The starting design is a 94-residue minibinder that lays its fourth helix across strands, loops and a little helix on its target, a ketosteroid isomerase-like protein from Actinomycetes. Every structure and outcome here is a computed view of the interface, not a laboratory measurement.

Target sequence: MAREVRAYVDAVNARDLDALVAAFGPDGVVIDVTRPIRGHDAIREWARAEVIGGTLKVVSIAERRSNGQKLLVHWAPAGSGGWRAYYDFTVSGGRIVRADLQYA

Starting binder: SNPVSEELIEEIDKMIEEVFKKYSEETKEEVKKILIEFLRTDRSEKEAEEAKKKIFKVTKKQKESDPDLKIDEQTLRELADALVYRVRRAARQQ

Folding the sequences together gives this model.
Amino acid sequence: MAREVRAYVDAVNARDLDALVAAFGPDGVVIDVTRPIRGHDAIREWARAEVIGGTLKVVSIAERRSNGQKLLVHWAPAGSGGWRAYYDFTVSGGRIVRADLQYA
Amino acid sequence: SNPVSEELIEEIDKMIEEVFKKYSEETKEEVKKILIEFLRTDRSEKEAEEAKKKIFKVTKKQKESDPDLKIDEQTLRELADALVYRVRRAARQQ
Repeated sequence: MAREVRAYVDAVNARDLDALVAAFGPDGVVIDVTRPIRGHDAIREWARAEVIGGTLKVVSIAERRSNGQKLLVHWAPAGSGGWRAYYDFTVSGGRIVRADLQYA
Repeated sequence: SNPVSEELIEEIDKMIEEVFKKYSEETKEEVKKILIEFLRTDRSEKEAEEAKKKIFKVTKKQKESDPDLKIDEQTLRELADALVYRVRRAARQQ
């Protein structure tokens, strides 16, 4: 698993909001299914409200690219049994520039 | 019963399109009705579980009658869970 992607996964499971935000470049974007969440301030608020407290299990690496990886995951936010999803990460300059989160 | 704002109803429509895009308008309306009914309750874990079961039953019925819907039952359960979770969360933020 790519270093930048592992940083995200580890931050989520450690409940480390600062590390989660830092995994993204300053202009990074999360695509929450259809909703774009752009930049560190928005990503911090999104992660605080919707990510921290959940458990992210990597099931497999579905696709490997030179500039990123697509993971099959099981995402279980706090209060839910969770669901399978594809997390497609694009990386540049040692940081995540795009995380596209879709239902499996 | 709890009130359900028009803003929340618009969020529900968006969420149903995200999750059940390939389903018929009839099925999407049934899912919407289930979610609105749930939101009018106390929104407890018991009510949430009942809503998930109803959504699963409705979407499984269309899956079984539509050969173009190639989605397994575990995924249908997960999507029902996701939808109820997101709606319940959106309601708490109102």

The binder's Asp72, Thr75 and Glu78 gather around target Arg84. Farther along helix 4, Ala82 and Tyr85 rest against target Trp83, Leu79 and Arg86 meet target Tyr103, and Arg89 reaches target Ala49 and Glu50. From helix 1, Glu18 touches target Val33 and Thr34, and Val19 touches target Tyr103. Each step makes substitutions in the template, the best binder so far.

## Step 1: T75E/E78F/R89K

Would T75E/E78F/R89K be preferred over the starting design? No, the start is predicted to bind far better. Binder Thr75 and Glu78 both hydrogen-bond to target Arg84, Glu78 adding a salt bridge, while binder Arg89 bonds to the backbone of target Ala49. The variant cannot be placed reliably on the target, so we can neither describe its contacts nor blame one substitution.

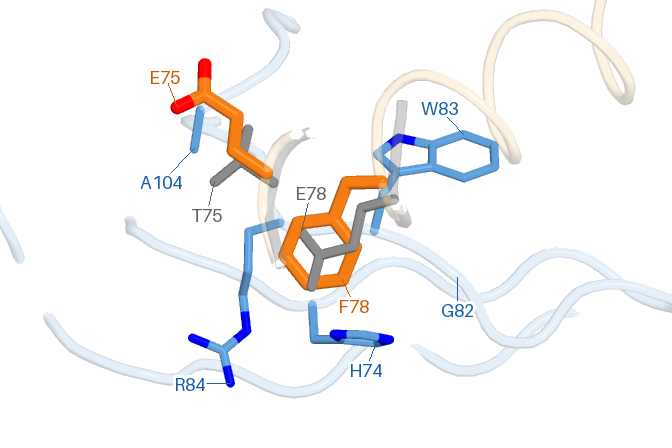
E78F and T75E beside target His74, Gly82, Trp83, Arg84 and Ala104, with old side chains gray, new ones orange and target residues blue. Here and below, any dashes link polar atoms that lie close in one sampled model; only those that persist from model to model count as bonds in the text.

## Step 2: L79E

Would L79E disrupt binding? Yes, predicted binding weakens. Leu79, on helix 4, lies against target Tyr103, whereas glutamate finds no lasting partner. The likely cost is giving up a nonpolar contact with the ring for a charge that gains nothing there.

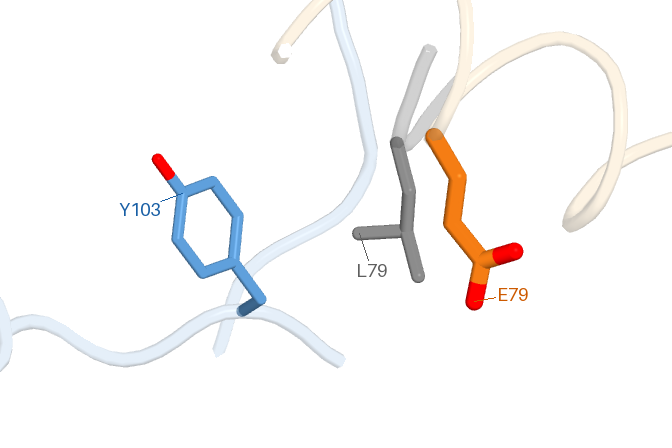
L79E beside target Tyr103.

## Step 3: L79R

Suppose we are considering ordering L79R: does it bind better or worse? Far better, by prediction, and it becomes the template. Arginine keeps leucine's contact with target Tyr103 and adds a hydrogen bond to the backbone of target Ala104, while binder Gln74 comes to rest on target Arg84. Arginine's long stem and hydrogen-donating tip plausibly suit this spot in a way that the shorter, negative glutamate cannot.

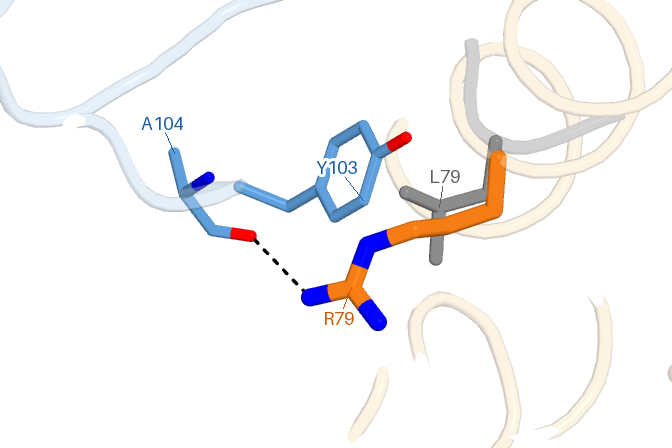
L79R with target Tyr103 and Ala104.

## Step 4: Q74L

Does Q74L favor or disfavor binding? It is predicted to disfavor it. At this helix 4 position, glutamine and leucine both lean on target Arg84, but elsewhere binder Arg86 loses a salt bridge to target Asp32. A polar neighbor may suit the charged Arg84 better, though the local contacts alone do not explain the drop.

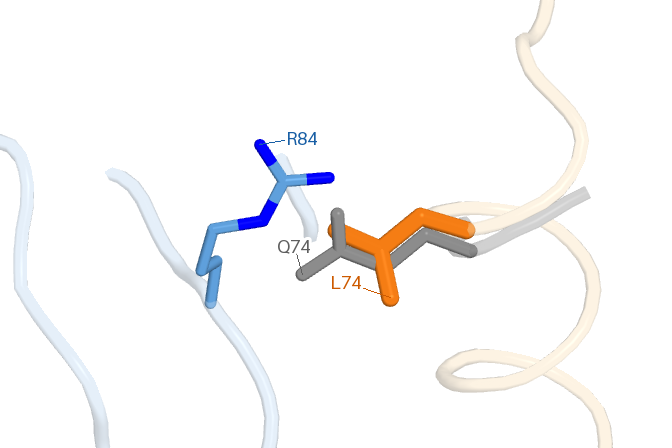
Q74L next to target Arg84.

## Step 5: V19I/E78W/A82M

Is V19I/E78W/A82M an improvement? No, it is a large predicted regression. Binder Ile19 still touches target Tyr103, and Met82 keeps alanine's partners, target Trp83 and Tyr103. Binder Trp78 lies against target His74, Trp83 and Arg84, but lacks glutamate's salt bridge and backbone hydrogen bond to Arg84.

Binder Gln74 and Thr75 also let go of that arginine, and Glu18 loses its hydrogen bond to target Thr34. Added bulk seems a poor replacement for this polar network, though the three effects cannot be separated.

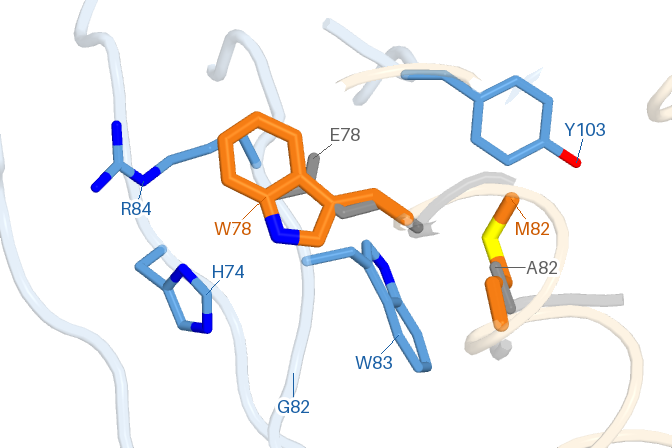
E78W and A82M among target His74, Gly82, Trp83, Arg84 and Tyr103.

## Step 6: P3I

Does P3I improve recognition of the target? No, modelled recognition is about the same, and the template keeps its proline. Neither residue makes a lasting target contact from this loop near the binder's N-terminus.

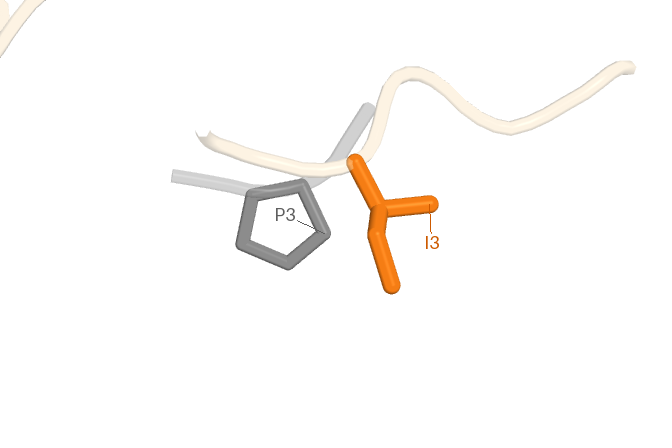
P3I, with no target residue near enough to draw.

## Step 7: R89L

Would R89L be preferred for engaging the target? No, the template is expected to bind better. Arg89, late in helix 4, hydrogen-bonds to the backbone of target Ala49 and forms a salt bridge with target Glu50. Leucine still touches Glu50 but can make neither polar interaction, which probably accounts for the loss.

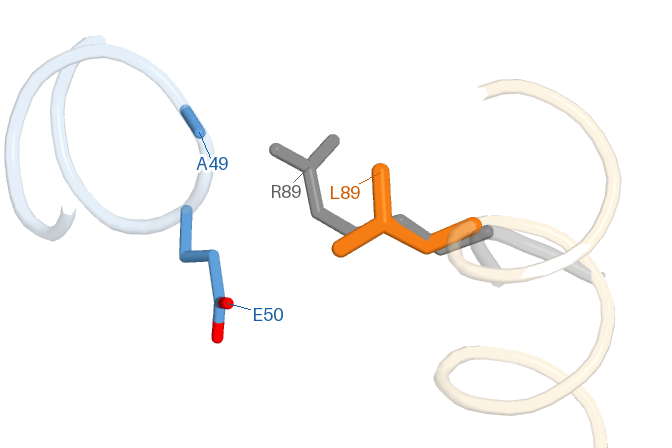
R89L facing target Ala49 and Glu50.

## Step 8: Q74I/E78V/Y85I

Would Q74I/E78V/Y85I disrupt binding? Yes, severely, according to the prediction. In the template, Gln74 and Glu78 engage target Arg84, and Tyr85 covers target Pro77, Ser80 and Trp83. No trustworthy arrangement emerges for the variant. Three beta-branched residues could strain helix 4 as well as remove polar and aromatic groups, but their separate shares are unknown.

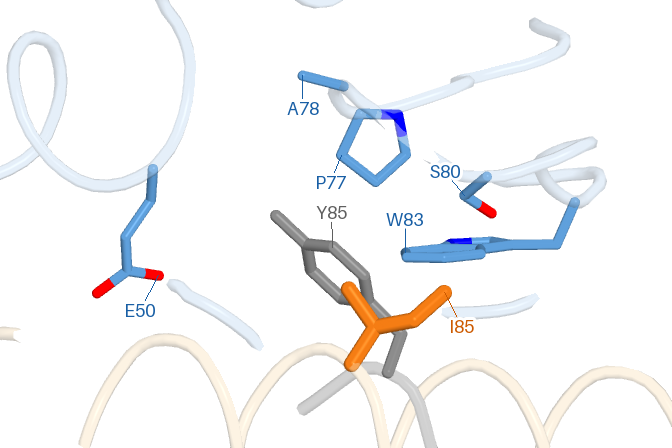
Y85I near target Glu50, Pro77, Ala78, Ser80 and Trp83.

## Step 9: D81E

If we ordered D81E, should we expect better or worse binding? Better: predicted binding improves, and D81E joins L79R in the template. Asp81, on helix 4, has no stable target contact, while Glu81 hydrogen-bonds to target Ser80 and the backbone of target Gly81. The charge is unchanged, so the extra methylene probably brings the carboxylate within reach of this loop.

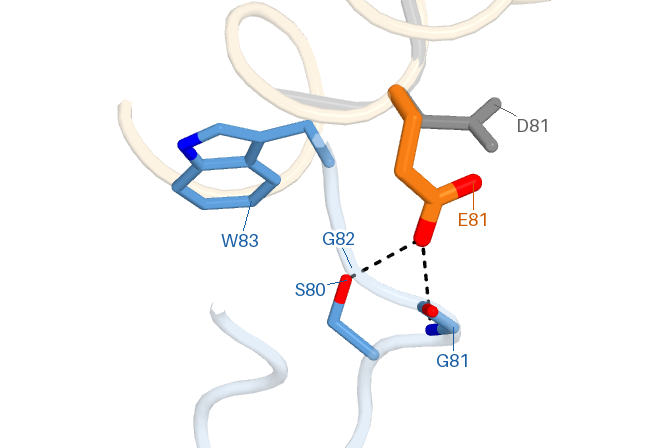
D81E alongside target Ser80, Gly81, Gly82 and Trp83.

## Step 10: E18H/A82R/R89V

Does E18H/A82R/R89V favor or disfavor binding? It strongly disfavors it in the model. Binder His18 loses glutamate's contacts with target Val33 and Thr34, and Val89 loses arginine's with target Ala49 and Glu50. Binder Arg82 touches target Trp83 and Tyr103, as alanine does, yet binder Val19 and Arg79 leave Tyr103, and Arg79 releases target Ala104. Crowding by Arg82 is one possibility, and step 7 suggests that removing Arg89 contributes, but no single cause is isolated.

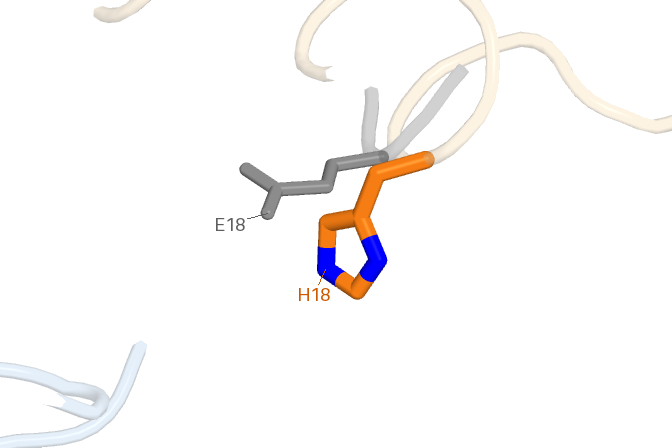
E18H, with the old binder laid onto the new pose and no target residue close enough to draw.

## Step 11: L35V

Does L35V represent an improvement? No, computed binding is neither better nor worse, so the template stands. Binder position 35 lies in helix 2, where neither leucine nor the smaller valine consistently touches the target.

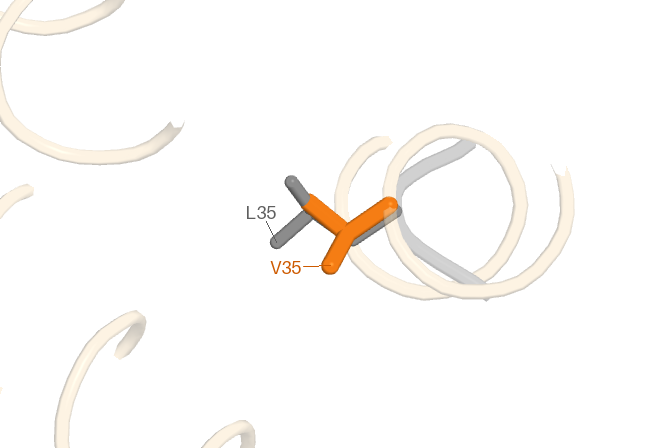
L35V, with no target residue within drawing range.

## Step 12: M15I/L35V/I71D

Does M15I/L35V/I71D confer better recognition? Yes, predicted recognition improves, and all three substitutions enter the template. They sit in helix 1, helix 2 and a loop, respectively, and none holds a target contact before or after. Elsewhere, binder Arg79 stops touching target Tyr103, and binder Arg86 loses its salt bridge to target Asp32.

These contacts do not explain the gain. Since L35V alone changes little, the other two substitutions or the combination may act through the binder's own fold.

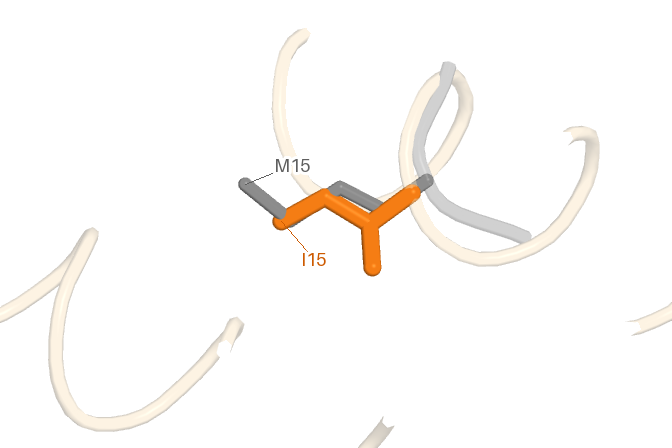
M15I, with no target residue near enough to show.

## Step 13: E18G

Would E18G be preferred over the template? No, neither is predicted to bind better, and Glu18 stays. From helix 1, it touches target Val33, hydrogen-bonds to target Thr34 and pairs with target Arg35, whereas glycine only grazes the surface. Among other shifts, binder Arg86 regains its salt bridge to target Asp32, while binder Arg89 loses its own to target Glu50. Either the glutamate's contacts are worth little or the rearrangement compensates.

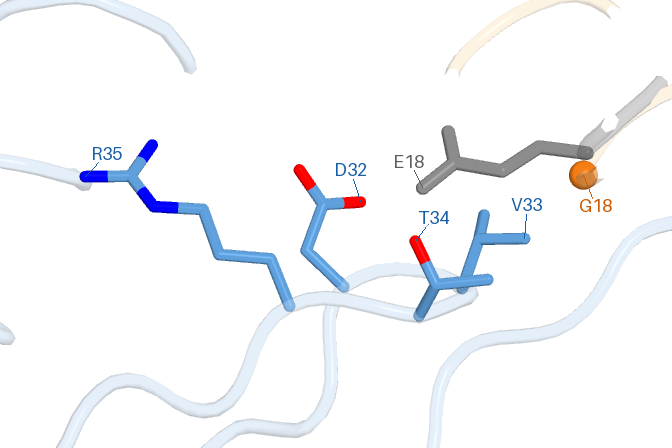
E18G opposite target Asp32, Val33, Thr34 and Arg35.

## Step 14: Y85F

Would Y85F disrupt binding? No, modelled binding looks undisturbed, and the template keeps Tyr85. Phenylalanine covers the same target residues, Pro77, Ser80 and Trp83, although binder Arg89 loses its hydrogen bond to target Ala49. The ring appears to matter more here than the hydroxyl.

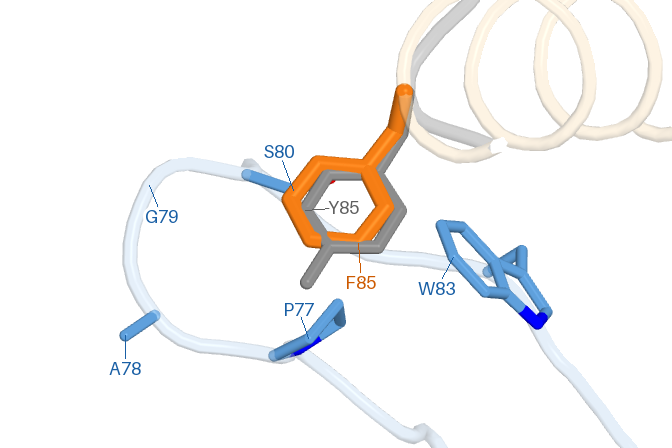
Y85F with target Pro77, Ala78, Gly79, Ser80 and Trp83.

## Step 15: T75S

Before ordering T75S, would you expect it to bind better or worse? Neither: the prediction is about the same, and Thr75 stays. Serine preserves the hydrogen bond to target Arg84, suggesting that threonine's methyl group is dispensable. Binder Asp72 gains a salt bridge to that arginine, while binder Glu18 loses one to target Arg35.

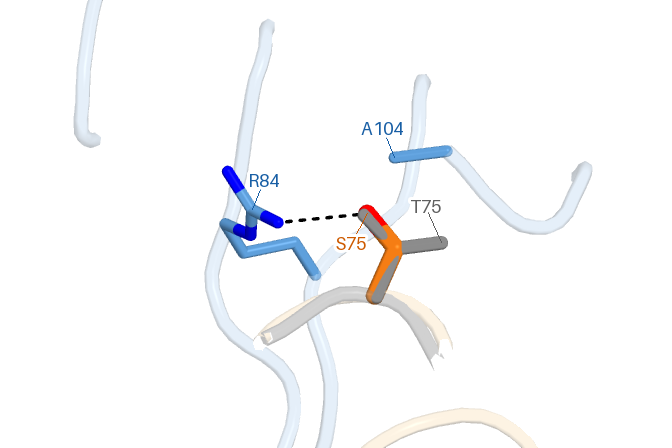
T75S near target Arg84 and Ala104.

## Step 16: R86W

Does R86W favor or disfavor binding? It is predicted to disfavor it heavily. Arg86, on helix 4, hydrogen-bonds to target Tyr103 despite lying near the positive charge of target Arg35. Tryptophan removes that repulsion and touches target Val33, Trp83 and Tyr103, but the hydrogen bond disappears. Binder Glu18 also loses its bonds to target Thr34 and Arg35, and binder Gln74 leaves target Arg84. The rigid indole may be unsettling the wider interface.

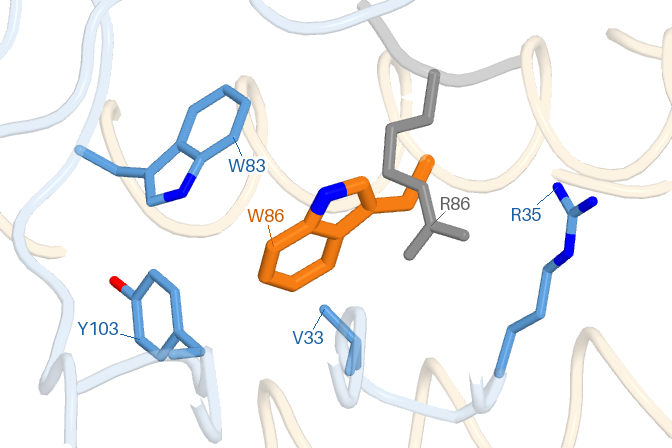
R86W amid target Val33, Arg35, Trp83 and Tyr103.

## Step 17: E78S

Is E78S an improvement? No, predicted binding regresses. Like glutamate, binder Ser78 touches target Trp83 and bonds to the backbone of target Arg84, but it loses the salt bridge and packing with that arginine. Binder Glu81 also trades contacts with target Ser80 and Trp83 for packing against Gly81 and Gly82. This lone substitution suggests that glutamate's charge and reach matter beyond the backbone bond.

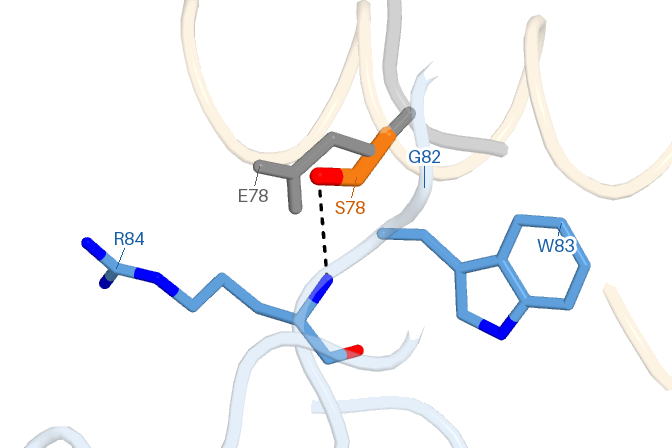
E78S beside target Gly82, Trp83 and Arg84.

## Step 18: K14E

Does K14E improve recognition? No, computed recognition is essentially unaffected, and Lys14 stays. Neither side chain steadily engages the target from this helix 1 position. Binder Glu18 loses its salt bridge to target Arg35, again at no apparent cost.

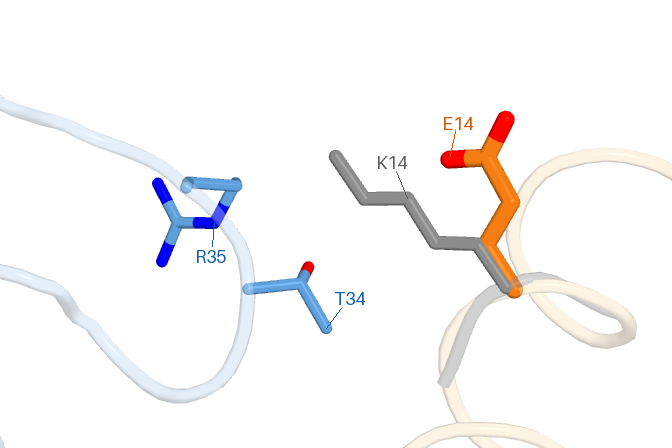
K14E with target Thr34 and Arg35.

## What the target asks of a binder

The best design in the series is the template from step 12, carrying M15I/L35V/I71D/L79R/D81E. It is predicted to bind far better than the start, with a confidently modelled interface.

Final binder: SNPVSEELIEEIDKIIEEVFKKYSEETKEEVKKIVIEFLRTDRSEKEAEEAKKKIFKVTKKQKESDPDLKDDEQTLRERAEALVYRVRRAARQQ

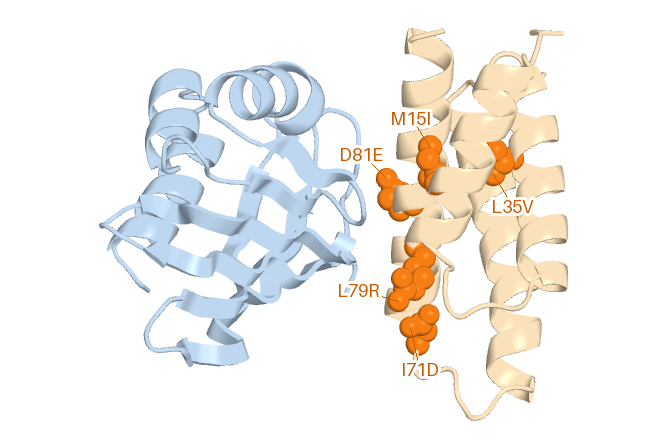
The whole final complex, with the target pale blue, the binder pale orange and side chains that differ from the start as orange spheres.

The predictions favor an interface carried by helix 4, with long polar side chains reaching the target's charges and backbone. Target Arg84 is best served by binder Glu78, supported by Gln74 and a small hydroxyl side chain at 75. Binder position 79 favors arginine, which reaches the backbone of target Ala104, and position 81 favors glutamate, long enough to meet target Ser80 and Gly81. Binder Arg86 bonds to target Tyr103, and Arg89 holds target Ala49 and Glu50.

Against target Trp83, either tyrosine or phenylalanine serves at binder position 85. Alanine is the cautious choice at 82, since larger residues appear only in combinations that fare badly. Binder Glu18 can give way to glycine despite its contacts, and the single substitutions at 3, 14 and 35 matter little, although changes outside the contact surface can help as a group.

The predictions argue against an acid at binder position 79, a short neutral residue at 78, and hydrophobic replacements at 74, 86 or 89. On this surface, nonpolar contact does not appear to repay the loss of well-placed hydrogen bonds and salt bridges.